The target was the lipoprotein LpqH from Mycolicibacterium monacense, or possibly one domain of it: MNDTAVASLVPRCERRQKYLSVRAGNSRGEITGVLDVGGARPVAKWVKIRDLGGFSGDFWEGGVGSIKTVRNDGDTTELGGTAYGVYTARPHELAQTARFSFEVQC

The starting binder was a nanobody of 113 residues: QVQLQESGGGLVQAGGSLRLSCAASGNTISDSSYGWYRQAPGKEREFVAAIPSGGPMIYADSVKGRFTISRDNAKNTVYLQMNSLKPEDTAVYYCASEPIFYWGQGTQVTVSS

A model of the two together, with the target as the first chain:
Amino acid sequence: MNDTAVASLVPRCERRQKYLSVRAGNSRGEITGVLDVGGARPVAKWVKIRDLGGFSGDFWEGGVGSIKTVRNDGDTTELGGTAYGVYTARPHELAQTARFSFEVQC
Amino acid sequence: QVQLQESGGGLVQAGGSLRLSCAASGNTISDSSYGWYRQAPGKEREFVAAIPSGGPMIYADSVKGRFTISRDNAKNTVYLQMNSLKPEDTAVYYCASEPIFYWGQGTQVTVSS
């Protein structure tokens, strides 16, 4: 699971002050991104992936993973990068890097 | 609303230990992920450790082997055990709840050489 499907999942968007949370998921798994949208450019703070393509992992700004794409224009949010986590079949193995990309329309 | 309250900071000599606590209250999210961040004067806030709702605990390379994150879900409390402290660990430590919508006020940790 290197690329998470872009759009078409059931999106949910929530804003709290300068933070925007965007979530997309299906009956099996989900991905959530949290962005700081209070400045001139959006900054991804956290991405949580749970059971997408058998992968569960996180990007944490300044911690693990990386961000390649972050865009928040109008009702569309796009995030892409890498997360560290584990595959469902091997939950106690060391964390691995997986690529993700998703886009939601709020 | 979720409220986060950090405690346990203070002044400690290099090589010493501190245990930070982060108590969550209010409209808390069950099975939440929690994280610790820190910010030294003149530096950007940096990730320290996380205990995700699922998956392994995550540590910044600079603290691996010295810091341990844990939680007590019944109390909605997250702990950061900090051992073998170094002067570069001096910072305000912040607890964050999933997502990082909620931050505590921070607790100061000062490690003297």
């Amino acid at each position: 699971m290197n690329d998470t499907a872009v759009a078409s999942l059931v999106p949910r968007c929530e804003r709290r002050q300068k933070y925007l949370s965007v979530r997309a998921g299906n009956s099996r798994g989900e991905i959530t991104g949290v962005l700081d949208v209070g400045g001139a450019r959006p900054v991804a703070k956290w991405v949580k992936i749970r059971d997408l393509g058998g992968f569960s992992g996180d990007f944490w700004e300044g911690g693990v993973g990386s961000i390649k794409t972050v865009r928040n224009d109008g009702d569309t949010t796009e995030l892409g990068g890498t997360a560290y986590g584990v595959y469902t079949a091997r939950p106690h193995e060391l964390a691995q890097t997986a690529r993700f990309s998703f886009e939601v329309q709020c | 609303q979720v409220q986060l309250q950090e405690s346990g900071g203070g002044l400690v000599q290099a090589g010493g230990s501190l245990r930070l606590s982060c108590a969550a209250s209010g409209n808390t999210i069950s099975d939440s992920s929690y994280g610790w961040y820190r910010q030294a004067p003149g530096k950007e806030r940096e990730f320290v450790a996380a205990i995700p709702s699922g998956g392994p605990m995550i540590y910044a390379d600079s603290v691996k082997g010295r810091f341990t994150i844990s939680r007590d879900n019944a109390k909605n409390t997250v702990y950061l055990q900090m051992n073998s402290l170094k002067p570069e660990d001096t910072a305000v430590y912040y607890c964050a709840s999933e997502p990082i919508f909620y931050w505590g006020q921070g607790t100061q940790v000062t490690v003297s050489s």

Residues are numbered sequentially along each chain, without an antibody numbering scheme. The structures were all modelled, so every effect on binding described here is a prediction rather than a measurement.

The site lay across the target's strands and adjoining loops. The binder's framework and CDR2 rested against a largely nonpolar patch formed by target W60, G63, V64 and V86. Its CDR3 reached target W46, the basic residues R16, K45 and K48, and the surface around Y19. Each mutant was built on and compared with the template, meaning the best design so far, which initially was the starting binder.

## Mutant 1: S53A, G54R, F101I

Binder S53 and G54, in CDR2, grazed target R50, while F101, in CDR3, lay against target R16, Y19, L20, S21 and V34. Replacing all three left predicted binding about the same, and the template was kept. A53 had no lasting contact and I101 only brushed the target, but R54 formed a salt bridge with target D51 and a hydrogen bond to T88. These gains may have offset the loss of the ring.

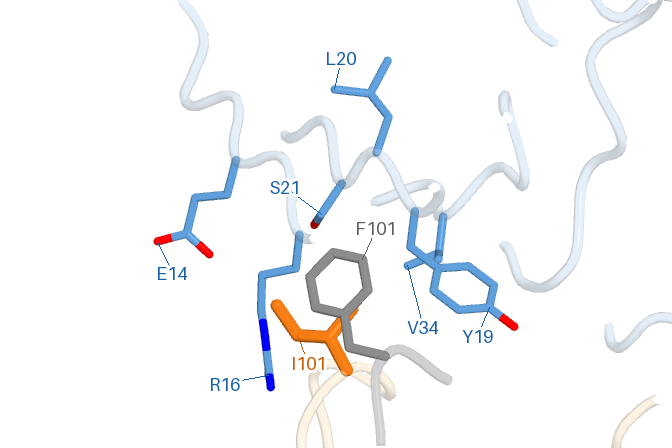
F101I beside target R16, Y19 and V34, with the old side chain gray, the new one orange and target residues blue. In every panel, a dashed line is a polar contact in that particular model; the text follows the consensus of the predictions, so the two can differ.

## Mutant 2: P56A, F101E

This mutant shortened binder P56, which touched target V86, and put a charge in place of the F101 ring near target Y19. Predicted affinity fell. The complex could not be modelled reliably, so new contacts were unknown. Both mutations removed nonpolar surface, and either could have been responsible.

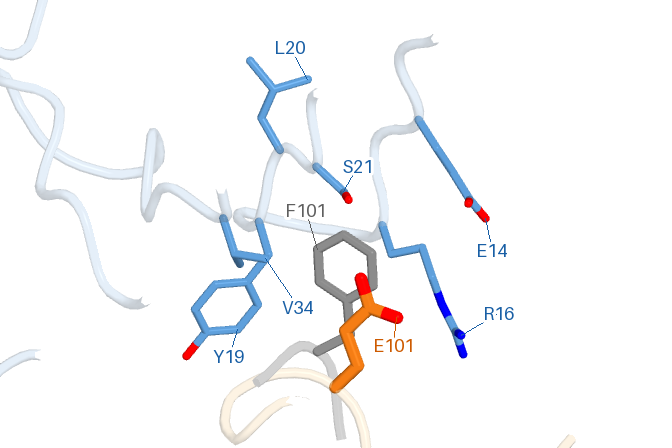
F101E with target R16, Y19, L20, S21 and V34.

## Mutant 3: G55K

Binder G55, in CDR2, had no consistent contact with the target. With lysine there, the modelled interaction was essentially unchanged, and the mutation was dropped. K55 lay against target S56 and G57, but a flexible side chain resting on such small residues probably added little.

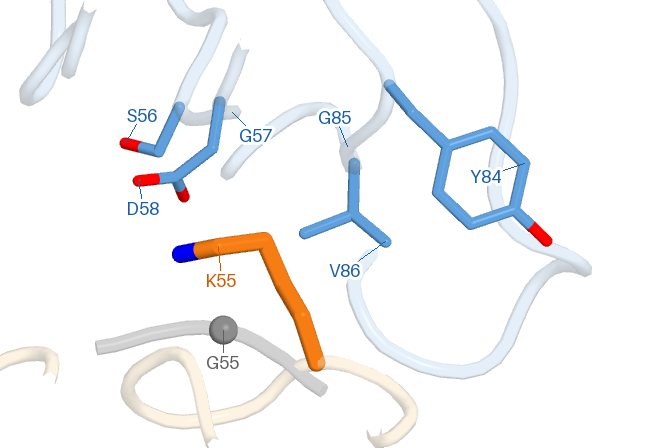
G55K near target S56 and G57.

## Mutant 4: I58V, E98D, Y102W

Binder I58 touched target V64, E98 lay against target W46 and paired with K48, and Y102 hydrogen-bonded to target R16. The substitutions made no appreciable difference to predicted binding and were not retained. V58 still reached V64, D98 kept the salt bridge, and W102 rested on R16 without the hydrogen bond. Similar side chains apparently did similar work.

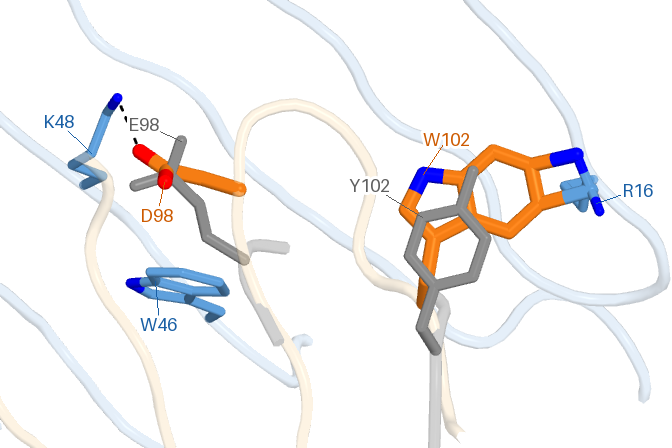
E98D and Y102W with target R16, W46 and K48.

## Mutant 5: P52L

Binder P52, in CDR2, made only glancing contact with target R50 and D58. Leucine made predicted binding stronger, and this mutant became the template. L52 packed against target D58 and Y84. Elsewhere, binder S33 gained a hydrogen bond to target D58 and contact with W60, and binder Y37 bonded to the backbone of target E61. The longer nonpolar side chain probably filled space beside Y84 and helped the neighboring residues settle.

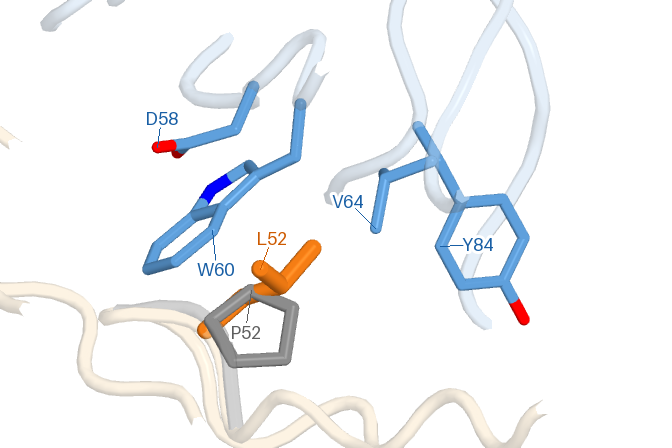
P52L with target D58 and Y84, the old binder superimposed on the new pose.

## Mutant 6: S33D

Binder S33, in CDR1, hydrogen-bonded to target R50 and D58 and touched W60. On changing it to aspartate, predicted affinity fell sharply, and no dependable pose emerged. Although target R50 might have seemed a good partner for an acid, the carboxylate would also have approached target D58. Repulsion and crowding were both plausible causes.

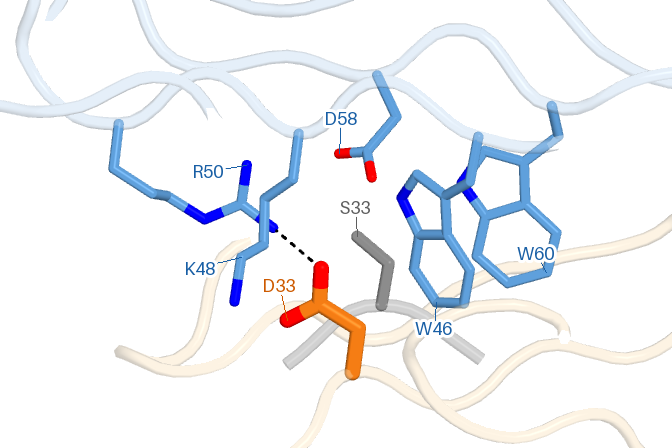
S33D among target R50, D58 and W60.

## Mutant 7: P56G, I58P

In the template, binder P56 contacted target Y84, V86 and A95, and I58 contacted target V64 and Y84. The double mutant had weaker predicted binding. P58 kept both partners, but G56 lost its hold, and the bonds from binder Y37 to target E61 and binder E98 to target R50 disappeared. Lost packing or an altered CDR2 backbone could have explained this.

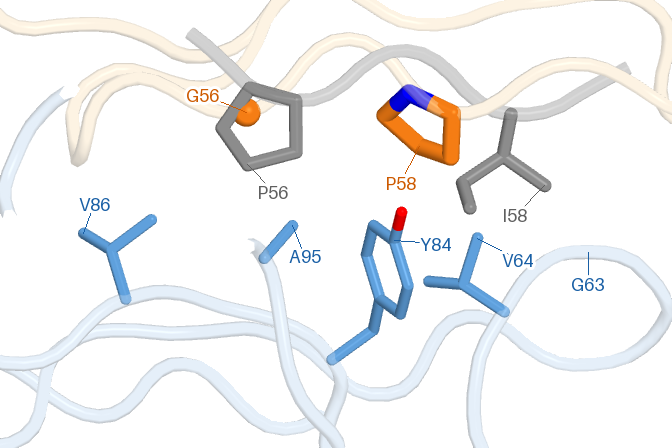
P56G and I58P facing target V64, Y84, V86 and A95.

## Mutant 8: D31S, S33P, Y102D

Binder D31 skimmed target R50, S33 bonded to target R50 and D58, and Y102 bonded to target R16. The modelled interaction got weaker. Neither S31 nor D102 held a contact, while P33 touched target K48 and D58 without hydrogen bonding. Losing the serine hydroxyl may have mattered, although its effect could not be separated from the others.

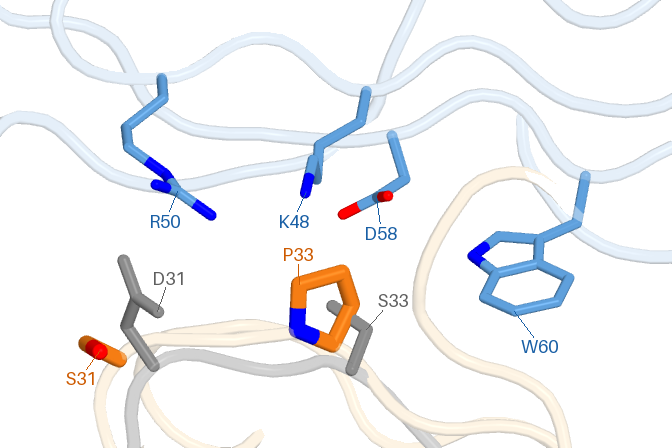
D31S and S33P near target K48, R50 and D58.

## Mutant 9: A50Y, F101Y

Binder A50 now only grazed target V64, while F101 packed against target R16, Y19 and V34. With tyrosine at both positions, predicted affinity fell. Y50 reached target W60 and V64, but binder F47 lost V64, binder Y37 lost its bond to target E61, and Y101 made only faint contacts. The bulk at position 50 may have displaced its framework neighbors.

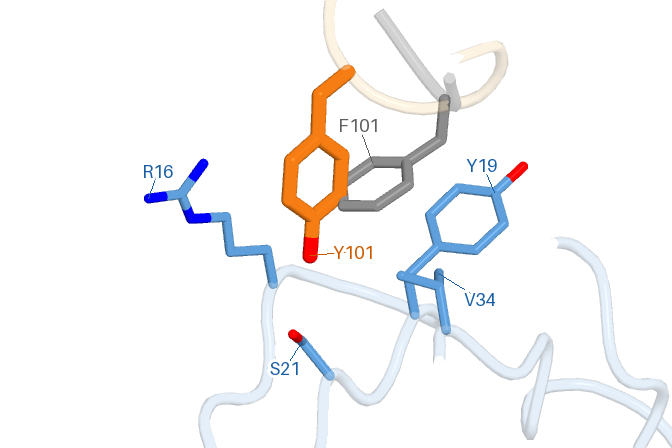
F101Y with target R16, Y19, S21 and V34.

## Mutant 10: D31Y, S33Y, E98V

Binder D31 and S33 both bordered target R50, and E98 formed salt bridges with target K48 and R50 while lying close to the like-charged D58. Predicted binding was much weaker, and the binder could not be placed with confidence. Removing two acids near basic residues and forcing a ring into the serine's place could each have contributed.

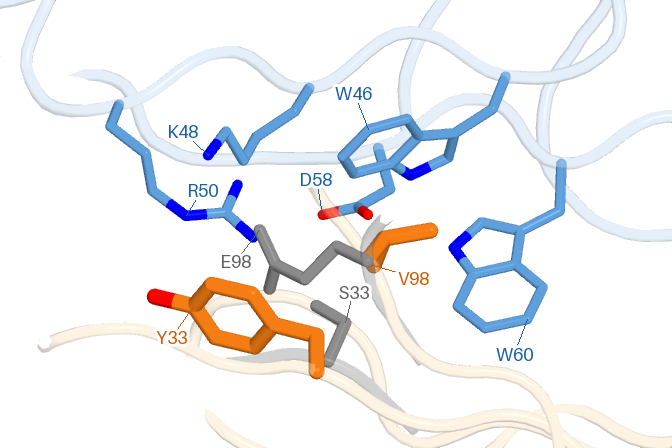
S33Y and E98V near target K48, R50 and D58, the mutant superimposed on the template's pose.

## Mutant 11: P56A, I100P, F101I

Binder P56 rested on the patch around target V86, I100 on target W46 and W60, and F101 on the surface around target Y19. The modelled interaction weakened, leaving no trustworthy pose to inspect. P56A had also been present in mutant 2, making it a suspect, but proline at 100 could equally have distorted CDR3.

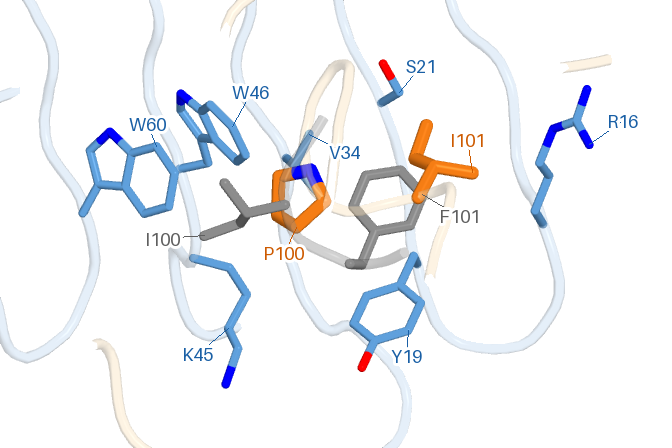
I100P and F101I with target R16, Y19, W46 and W60.

## Mutant 12: S53V

Binder S53 had only a marginal contact with target R50. Predicted affinity rose with valine, giving a new template that carried P52L and S53V. V53 packed against R50, probably using the nonpolar stretch of the arginine side chain, and the backbone of binder D31 gained a hydrogen bond to the same residue. Binder E98 lost its salt bridge with R50 but also moved away from target D58.

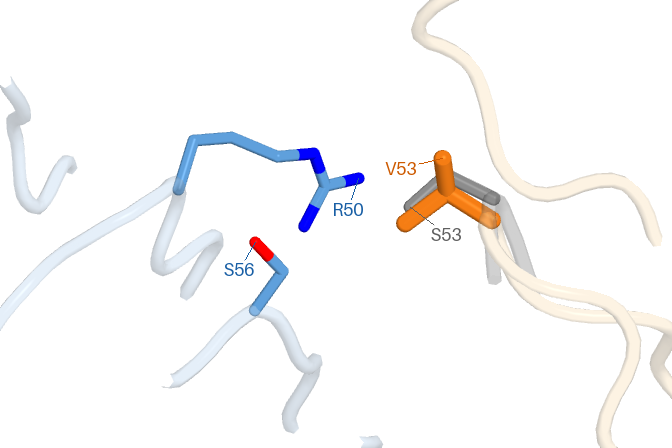
S53V beside target R50 and S56.

## Mutant 13: E98N, P99E

Binder E98 touched target W46 and paired with K48, while P99 lay against target W46 and W60. Together the mutations strengthened predicted binding, and both entered the template. E99 took over the salt bridge with K48, while N98 packed against W46 and K48 and hydrogen-bonded to target D58. Binder S33 and A96 gained contact with W60. Moving the charge along CDR3 apparently kept a partner for the lysine while letting a neutral amide engage the aspartate.

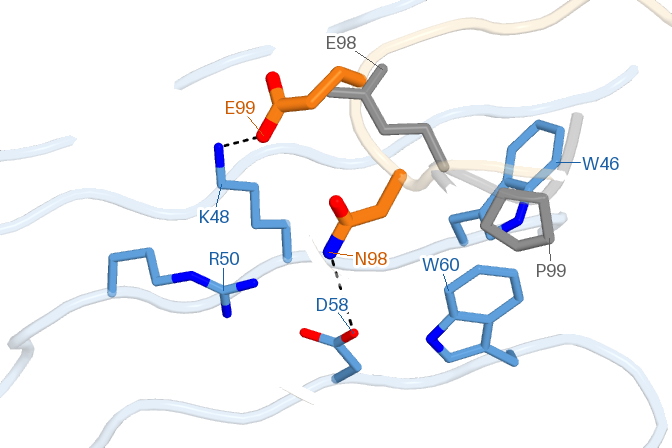
E98N and P99E with target W46, K48 and D58.

## Mutant 14: Y34L, S97P

Binder Y34 brushed target W60, and S97 brushed target W46 and W60. Predicted binding became far weaker. Both replacements still grazed W60, so their own contacts explained little. Binder D31 lost its bond to target R50 and binder L52 lost target D58, suggesting that the original residues had helped to shape the loops.

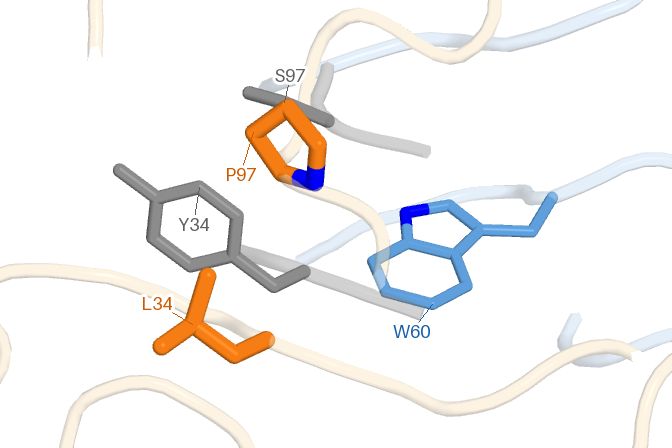
Y34L and S97P near target W60.

## Mutant 15: P56I

Binder P56 contacted target V86 and A95. Isoleucine left predicted affinity roughly level, so the template stood. I56 lay against target Y84, G85 and A95, while binder L52 lost Y84. One set of nonpolar contacts seemed to have been traded for another.

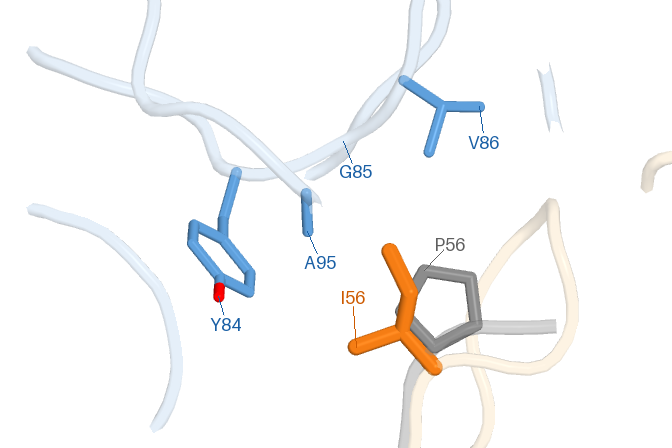
P56I with target Y84, G85, V86 and A95.

## Mutant 16: L52F, I58M, Y102K

Binder L52 packed against target D58 and Y84, I58 against target V64 and Y84, and Y102 lightly against target R16. The modelled interaction got much weaker. F52 reached V64 and Y84 but left D58, M58 kept only Y84, and K102 made no stable contact. Binder S33 and Y37 also lost hydrogen bonds. The ring may have crowded CDR2, and lysine was an unpromising neighbor for R16, but neither was tested alone.

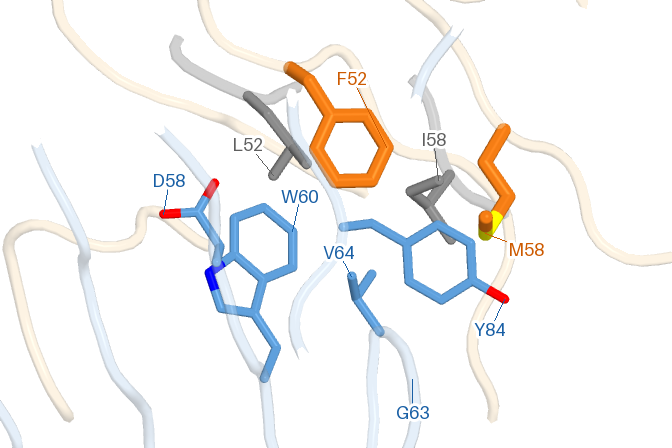
L52F and I58M with target D58, V64 and Y84.

## Mutant 17: I100S

Binder I100 by now had just a slight contact with target W46. Predicted binding held steady with serine, and the template was unchanged. S100 grazed the same residue, suggesting that the large side chain had been contributing little.

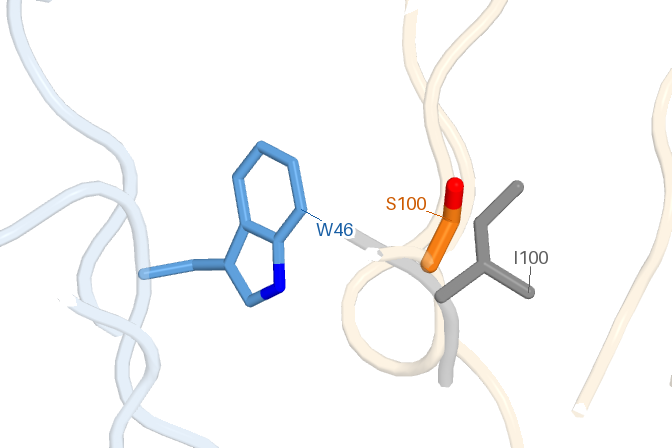
I100S beside target W46.

## Mutant 18: F101Y

Binder F101 lay against target R16, Y19, S21, V34 and W46. Adding a hydroxyl had no clear effect on predicted affinity, and phenylalanine was kept. Y101 retained all these partners except W46. This tolerance pointed toward A50Y as the likelier problem in mutant 9, although the templates differed.

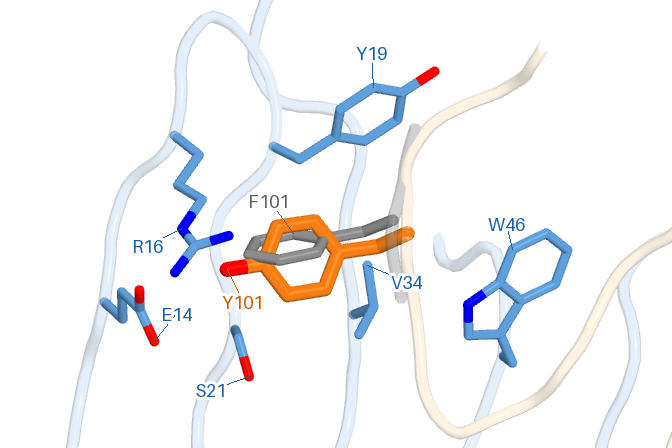
F101Y with target R16, Y19, S21, V34 and W46.

## Mutant 19: P56I, I58Q, I100S

Binder P56 touched target V86 and A95, I58 touched target V64 and Y84, and I100 grazed target W46. Predicted binding was stronger, and all three mutations were adopted. I56 packed against target Y84, G85 and A95, Q58 kept V64 and Y84, and the S100 backbone hydrogen-bonded to W46. Binder L52 and V53 also gained contacts, with target V64 and G57 respectively. Since P56I and I100S had each been neutral alone, the gain probably came from I58Q or from the combination.

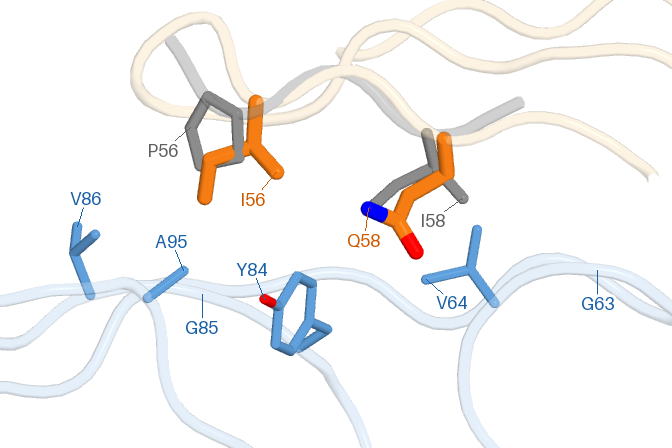
P56I and I58Q with target V64, Y84, G85 and A95.

## The resulting design

Mutant 19 was the best design overall, carrying P52L, S53V, P56I, I58Q, E98N, P99E and I100S. Its predicted binding was far stronger than that of the starting binder, and its interface was modelled with confidence.

Its sequence was: QVQLQESGGGLVQAGGSLRLSCAASGNTISDSSYGWYRQAPGKEREFVAAILVGGIMQYADSVKGRFTISRDNAKNTVYLQMNSLKPEDTAVYYCASNESFYWGQGTQVTVSS

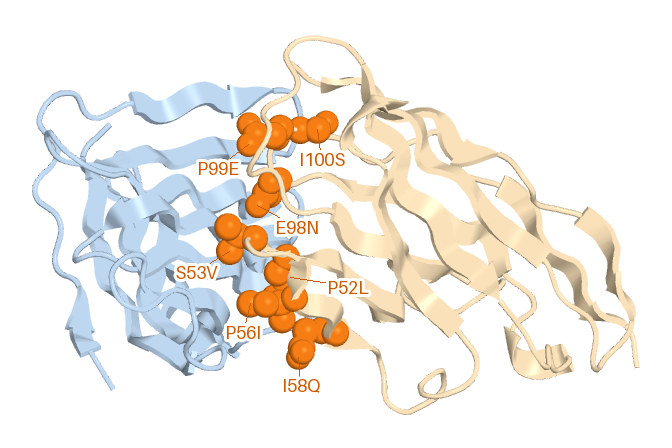
The final complex, with the target pale blue, the binder pale orange and side chains that differ from the start as orange spheres.

## What the target wants from a binder

The predictions favored medium-sized nonpolar side chains in CDR2: leucine at binder position 52 against target D58, V64 and Y84, valine at 53 against target R50, and isoleucine or proline at 56 near target A95. Glutamine at 58 suited the surface of target V64 and Y84, at least in combination. Framework Y37 and F47 covered the target's stretch from W60 to V64.

The charged center of the site favored carefully placed polar groups: a small serine at binder 33, a neutral amide at 98 bonding to target D58, and acids at 31 and 99 facing target R50 and K48. Phenylalanine or tyrosine at binder 101 covered target R16 and Y19, while position 100 needed no large side chain.

The clearest thing to avoid was aspartate at binder 33, and the other replacements there also appeared in mutants with weaker predicted binding. On evidence from combined mutations only, the predictions also disfavored alanine or glycine at 56, added rings at 50 or 52, proline at 97 or 100, leucine at 34, and charged residues at 101 or 102.